# Replacing interface residues in a minibinder against a putative pre-16S rRNA nuclease

Target, a putative pre-16S rRNA nuclease from Planctomycetota: MPTTTTTAEDGFPATGRLASVDYGTVRIGVAICDPDWILASPLEVHPVSTPEKDAQYFIDLAKSERIAAWVVGLPIHCDGGESDKSKESRKFAAWLKETTGLPTRLFDERFTTVAANAKIRQGKTTRKKTKQRVDAVAAQVLLESFLEACRYRGELAGHCLEDSTSDESLDDA

Starting minibinder, 77 residues: MSERERRLRRIENQLFFLEIRRKQYREDIIQLRRLLRKPGSPRREIRLEIRKIRFLIAFIKRRLRDFRRERRRVKAQ

Here is the predicted structure of the unmutated complex.
């Protein structure tokens, strides 16, 4: 059978503008790419607020930037264990998918080569960069790594928003 | 913050990032050309990387033009 049913609920596109989200309890980093997945760039940092204001922010962002799908970072321990941060990221990704109605994937943040190169290159630039511009770099590295993984594999990277356990049913939404 | 102010901030951040990225790619081409001159270098792979980076630079230049135009438009509102 074709795999259409797995992509139907996930629905993650092969093209179209993506945004990545580096989830945090105080601040959320956002990056975006072009619709052809050529280049990821940092967009902004969103200060965490009330759930209602955060929902409106992501709904408005998805509309204004014409976002087709989300990529949420998944901070897994090097030993493969689930951390409290990774559990919170899974909850946030599910919330983001439900709130915006857009396909959402998790992506393992352990790919550090792009992050290391980005930090080395940032050390060569002037000090005049503002902290706020730099704060979205983690989200940009996440999105770059996702796009590179997709190109290398020749297929979508990341993980569908399956609940981490089979003892919790998924919504049909 | 107003929608206009938010849009301008996003545009300025994109311009800043793209200028830095273009400079970095130009430096990468310089280093790849130096590597290309070394005996035994993987010439085919290096030339492919140079072509890829040239495409990315051209793409960045187009994005810079588009964002600069959008900045003018938003500021005129």

The site centred on the target strand from Ala40 to Glu44. Around it lay a loop carrying Ile38 and Leu39, a helix bearing Glu65, and a basic stretch including Arg121, Lys129 and Arg133. The starting binder laid its first helix against the strand and its second against the loop.

All structures and binding effects here came from computation rather than experiment. Each mutant was made from the current lead, initially the starting binder, and compared with it.

## 1. Arg9→Glu + Phe55→Leu

With Arg9→Glu + Phe55→Leu, the complex was predicted to form less readily. Binder Arg9 had only grazed target Gln132, while binder Phe55, on the second helix, had rested on target Ile38. The mutant could not be placed reliably, so the charge reversal, the lost ring or both may have been responsible. The starting binder stayed.

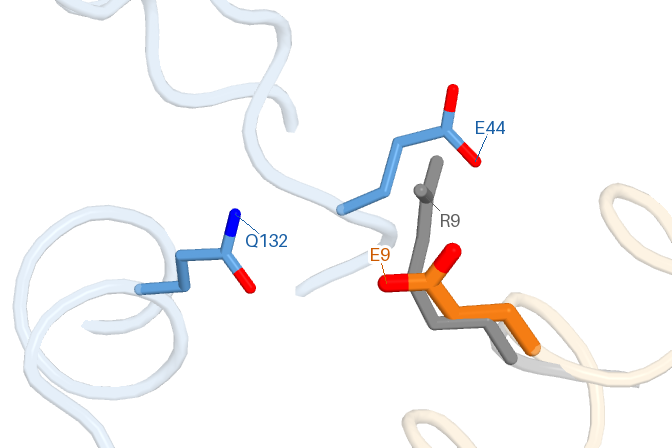
Arg9→Glu with target Glu44 and Gln132, showing the old side chain in gray, the new in orange and target residues in blue. Dashes in these pictures mark polar contacts in a single prediction; only those that persist from model to model count as bonds in the text.

## 2. Arg10→Asn + Phe17→Gln

Once Arg10→Asn + Phe17→Gln was introduced, the modelled interaction weakened sharply. Binder Arg10 had formed salt bridges with target Glu44 and Glu65, and binder Phe17 had covered target Ala40, Ser41, Pro42 and Gln140. No dependable pose emerged. The amides offered neither charge nor aromatic surface, and either loss could have mattered.

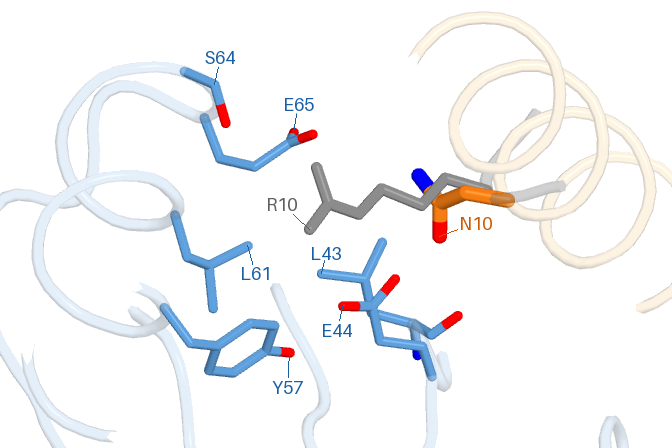
Arg10→Asn, laid onto the earlier design's pose, with target Leu43, Glu44 and Glu65.

## 3. Phe16→Gln + Asp28→Trp

For the Phe16→Gln + Asp28→Trp mutant, predicted binding strength stayed about level, and the current lead was kept. Binder Phe16 had leaned on target Lys129 and Arg133, and binder Asp28 had paired with target Arg121. Neither new residue held a lasting contact, suggesting that these first-helix interactions contributed little.

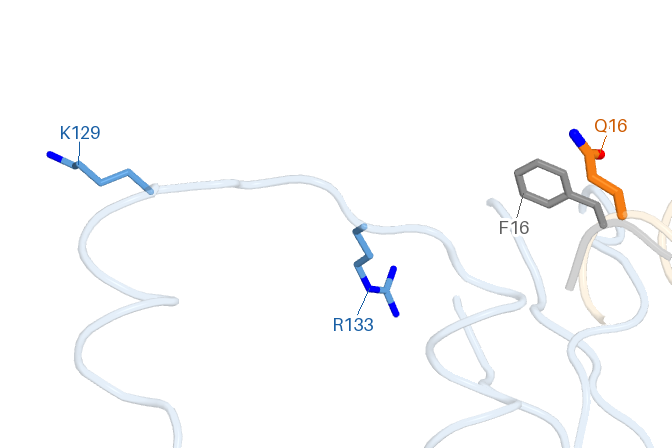
Phe16→Gln with target Lys129 and Arg133.

## 4. Arg10→Leu + Phe59→Ala

When the binder underwent Arg10→Leu + Phe59→Ala, the complex was expected to form far less readily. Leucine could not reproduce the salt bridges to target Glu44 and Glu65. On the second helix, alanine lacked the ring that had covered target Asp34, Ile38 and Leu39. The pose was uncertain, and the two losses could not be separated.

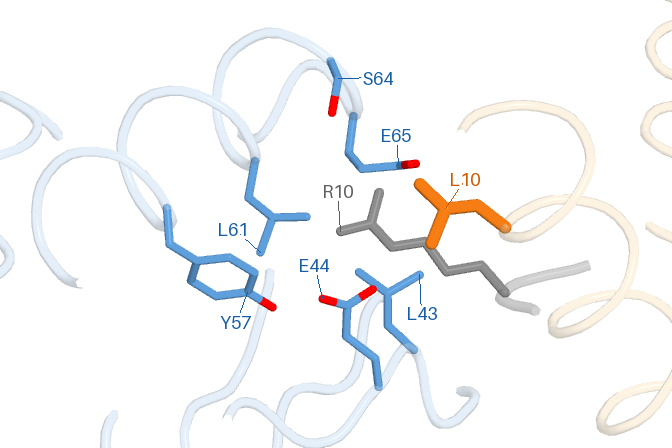
Arg10→Leu with target Leu43, Glu44 and Glu65.

## 5. Arg7→Tyr + Gln14→Asn

After Arg7→Tyr + Gln14→Asn, the computed interaction weakened greatly, leaving no trustworthy pose. Tyrosine removed the charge that had paired with target Glu65. Binder Gln14 had hydrogen-bonded to target Ser41 and the Pro42 backbone, and asparagine, one methylene shorter, may have been unable to reach them.

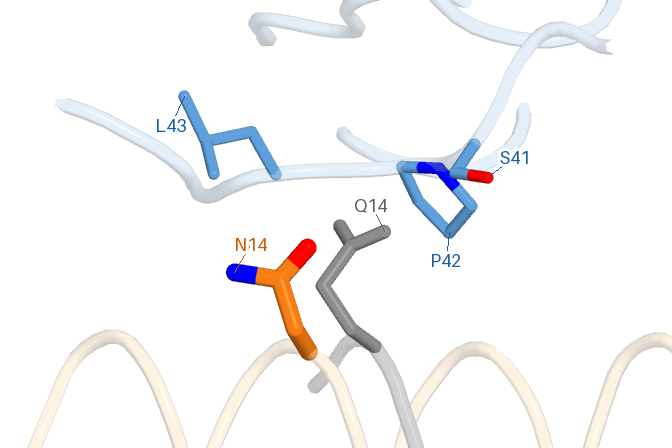
Gln14→Asn with target Ser41, Pro42 and Leu43.

## 6. Leu18→Tyr

For the Leu18→Tyr mutant, predicted binding strength grew. The leucine, on the first helix, had merely brushed target Leu39, whereas tyrosine settled against target Ser41. The longer aromatic side chain probably closed a gap above the strand. This mutant became the current lead.

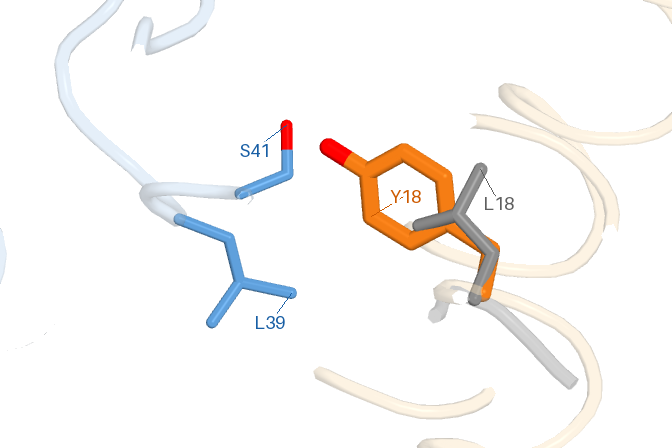
Leu18→Tyr with target Leu39 and Ser41.

## 7. Gln14→Leu + Phe17→Trp

With Gln14→Leu + Phe17→Trp, the complex was predicted to form much more readily. Binder position 14 traded its hydrogen bonds to the strand for nonpolar contact with target Ile32 and Leu43. At binder position 17, phenylalanine had lain on target Ser41 and Pro42, while tryptophan spanned target Pro42, Thr130, Arg133 and Val137. Binder Arg21 also gained contact with target Leu39 and a hydrogen bond to the Ala40 backbone.

Better burial of hydrophobic surface was a plausible cause, though neither replacement was tested alone. Both were carried forward.

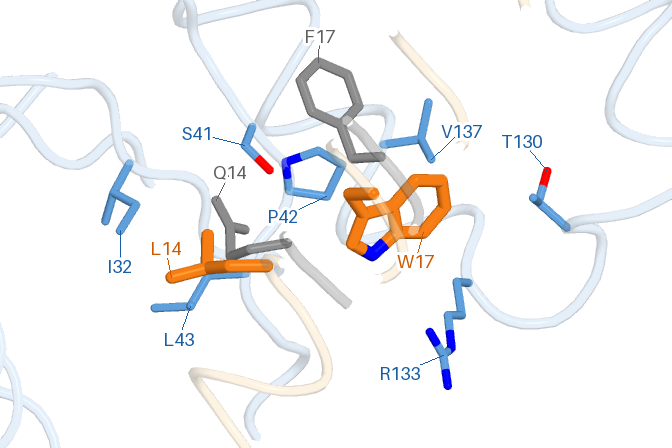
Gln14→Leu + Phe17→Trp with target Ile32, Pro42, Leu43, Arg133 and Val137.

## 8. Arg21→Ala

Once Arg21→Ala was introduced, the modelled interaction became far weaker. The packing against target Leu39 and the bond to the Ala40 backbone both disappeared, and alanine found no stable partner. This position apparently needed a side chain long enough to reach the target.

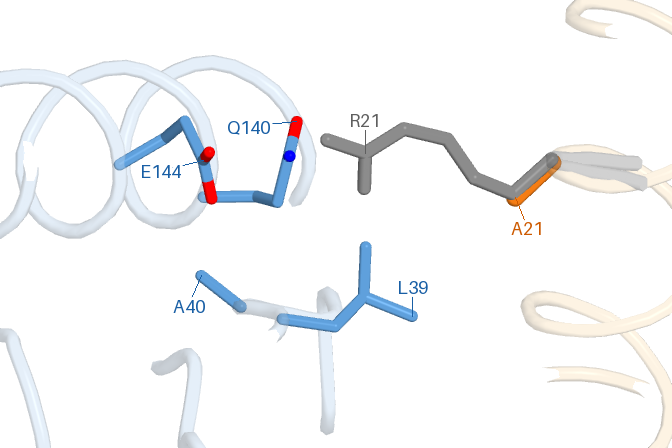
Arg21→Ala with target Leu39, Ala40, Gln140 and Glu144.

## 9. Arg10→Gly

For the Arg10→Gly mutant, computed binding strength shrank drastically, and the binder had no reliable placement. Arginine had lain against target Leu43, bridged to Glu44 and Glu65, and hydrogen-bonded to Ser64. Glycine removed that whole side chain and may also have loosened the helix. This single replacement showed that binder position 10 mattered on its own.

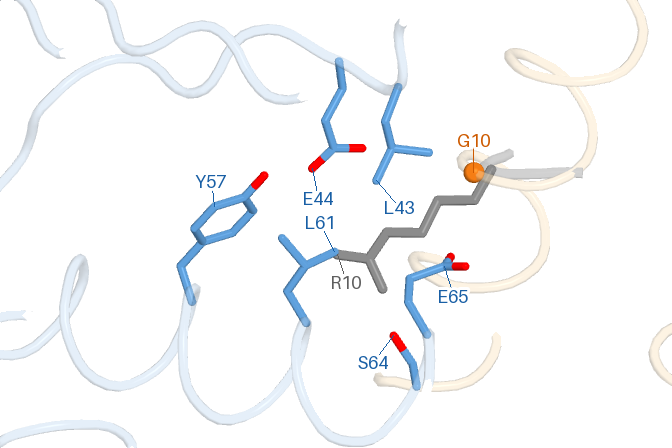
Arg10→Gly with target Leu43, Glu44, Ser64 and Glu65.

## 10. Arg7→Lys + Arg21→Met

When the binder took on Arg7→Lys + Arg21→Met, the complex was expected to form more readily. Binder Arg7 no longer had a steady partner, but lysine formed a salt bridge with target Glu65 and a hydrogen bond to the Ser64 backbone. Binder Met21 gave up the bond to target Ala40 and nestled among Leu39, Ser41 and Ile120. Binder Arg10 lost its hydrogen bond to target Ser64.

Methionine's flexible, nonpolar chain seemed suited to those largely aliphatic neighbours, although the gain could have come from either replacement. Both entered the current lead.

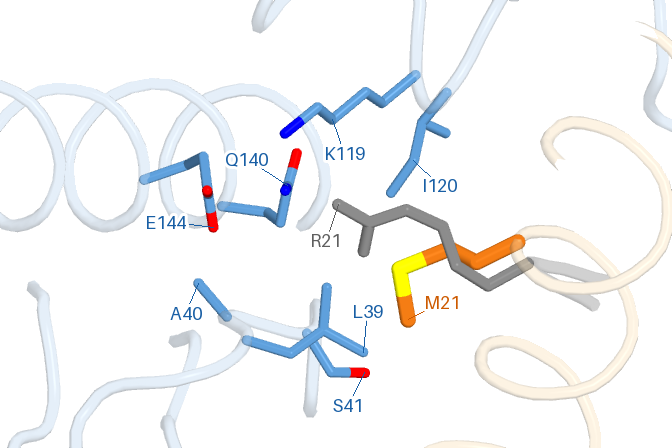
Arg21→Met with target Leu39, Ala40, Ser41 and Ile120.

## 11. Arg10→Glu + Gln24→Phe

After Arg10→Glu + Gln24→Phe, the predicted interaction weakened severely. With no credible pose, the reasons were inferences. Glutamate put a negative charge where arginine had faced target Glu44 and Glu65, probably causing repulsion. Phenylalanine could not supply the hydrogen bond that binder Gln24 had made to the backbone of target Ile120.

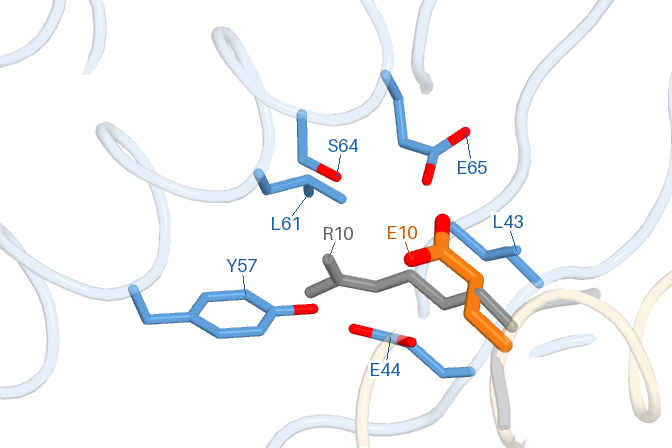
Arg10→Glu, laid onto the earlier design's pose, with target Leu43, Glu44 and Glu65.

## 12. Asn13→Leu + Tyr18→Ile

For the Asn13→Leu + Tyr18→Ile mutant, modelled binding strength fell steeply. Binder Asn13 had hydrogen-bonded to the backbone of target Leu43, whereas leucine lay against target Pro42 and Arg133. Isoleucine kept none of tyrosine's contact with target Leu39 and Ser41.

The binder also shifted. Its Arg6 paired with target Glu44 and its Trp17 reached target Leu39 and Ala40, but its Lys7 and Arg10 left target Glu65 and its Leu14 left target Ile32. The new contacts apparently did not compensate.

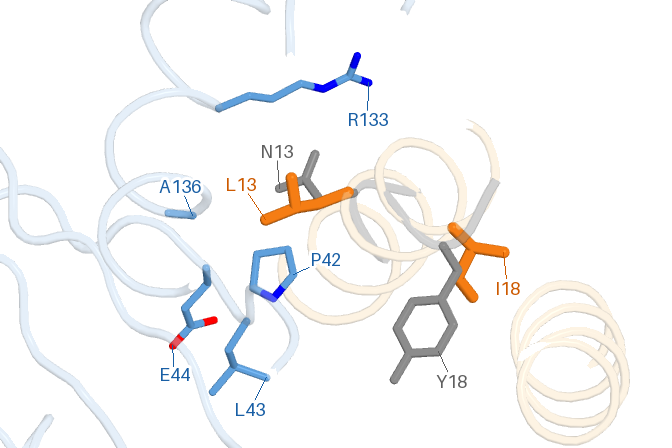
Asn13→Leu + Tyr18→Ile, with the old binder laid onto the new pose, beside target Pro42, Leu43 and Arg133.

## 13. Met21→Gln + Tyr25→Phe

With Met21→Gln + Tyr25→Phe, the complex was predicted to form far less readily. Glutamine only skimmed target Leu39 through Pro42 and Gln140, losing methionine's contact with target Ile120. The ring at binder position 25 switched from target Lys119 to Leu39. Since glutamine resembles methionine in size, its polarity may have been the problem, but the ring's change of partner could also have contributed.

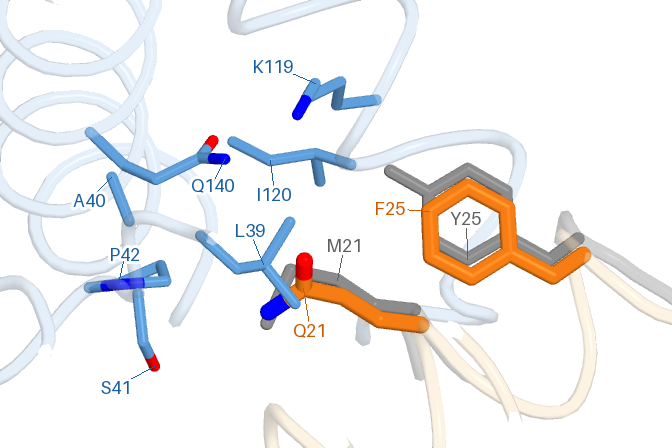
Met21→Gln + Tyr25→Phe with target Leu39, Ser41, Lys119 and Ile120.

## 14. Asn13→Met + Leu56→Val

Once Asn13→Met + Leu56→Val was introduced, the computed interaction weakened greatly. Methionine touched target Pro42 and Leu43 but lost the backbone hydrogen bond. Binder position 56, on the second helix, scarcely reached target Ile38 before or after.

The pose moved again. Binder Trp17 gained contacts with target Ala40, Ser41 and Gln140, while binder Lys7, Arg10 and Leu14 suffered the same losses as in mutant 12. That repetition suggested that Asn13 helped hold the helix in register, though it was never replaced alone.

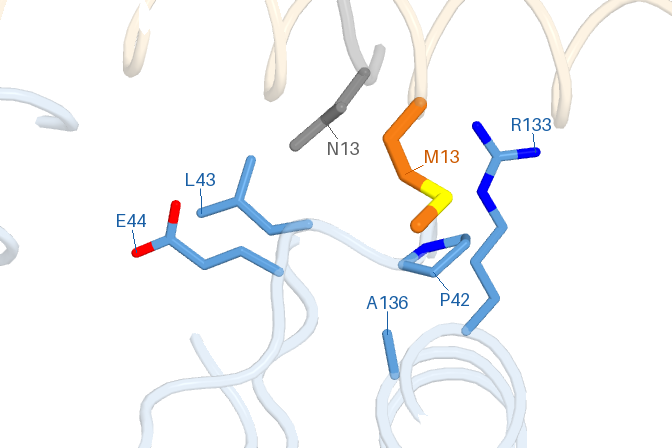
Asn13→Met with target Pro42, Leu43 and Arg133.

## 15. Arg10→Lys

For the Arg10→Lys mutant, predicted binding strength shrank sharply, and no convincing pose remained. Positive charge alone was evidently insufficient. Arginine's longer reach and flat guanidinium group probably let it pair with target Glu44 while lying against Leu43 and Glu65, an arrangement lysine might not match.

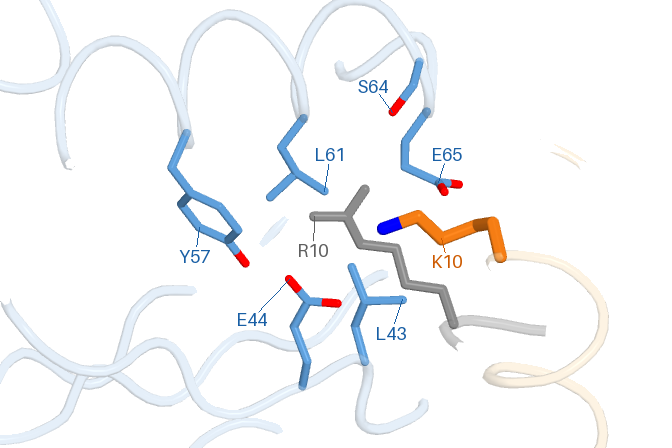
Arg10→Lys with target Leu43, Glu44 and Glu65.

## 16. Met21→Gln + Gln24→Asp

When the binder underwent Met21→Gln + Gln24→Asp, the complex was expected to form much less readily. Binder Gln21 hydrogen-bonded to target Ser41 and the Ala40 backbone in place of methionine's packing, and binder Asp24 made no persistent contact. Both positions thus let go of target Ile120, a loss the new polar bonds seemingly could not offset. The current lead stood.

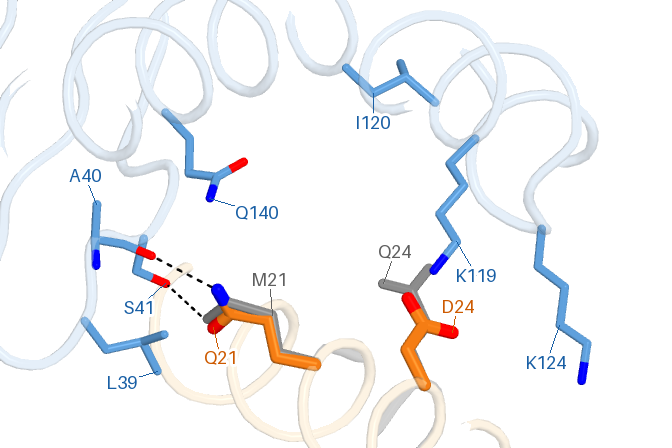
Met21→Gln + Gln24→Asp with target Leu39, Ala40, Ser41 and Ile120.

## The best design and what this target wanted

The best design came from mutant 10: MSERERKLRRIENLLFWYEIMRKQYREDIIQLRRLLRKPGSPRREIRLEIRKIRFLIAFIKRRLRDFRRERRRVKAQ

It carried Arg7→Lys + Gln14→Leu + Phe17→Trp + Leu18→Tyr + Arg21→Met. Its interface was modelled with confidence, and it was predicted to bind far better than the starting binder.

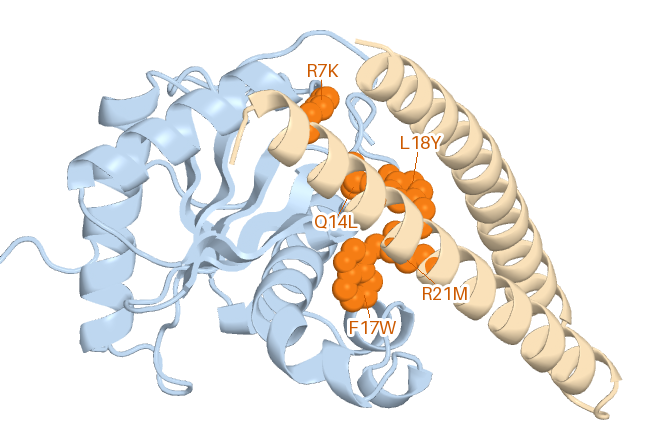
The whole final complex, with the target pale blue, the binder pale orange and side chains that differ from the start as orange spheres.

The predictions favored a first helix combining precise polar anchors with broad hydrophobic packing. The clearest requirement was binder Arg10, beside target Glu44 and Glu65. Binder Lys7 joined it at that acidic patch, while binder Asn13 and Gln24 offered amides to the target backbone at Leu43 and Ile120, although the evidence for these three came from paired replacements.

For packing, the favored binder had aliphatic Leu14 against target Ile32 and Leu43, bulky Trp17 between target Pro42 and Val137, aromatic Tyr18 over target Ser41, and long, nonpolar Met21 between target Leu39 and Ile120. On the second helix, Phe55 and Phe59 covered the target's Ile38 loop and seemed worth keeping. Binder Phe16 and Asp28 appeared more tolerant of change.

The predictions argued against replacing binder Arg10, even with lysine, and against truncating position 21. Less directly, they disfavored glutamine at 21 and hydrophobic residues at 13, where added packing came with a lost backbone hydrogen bond and a displaced binder.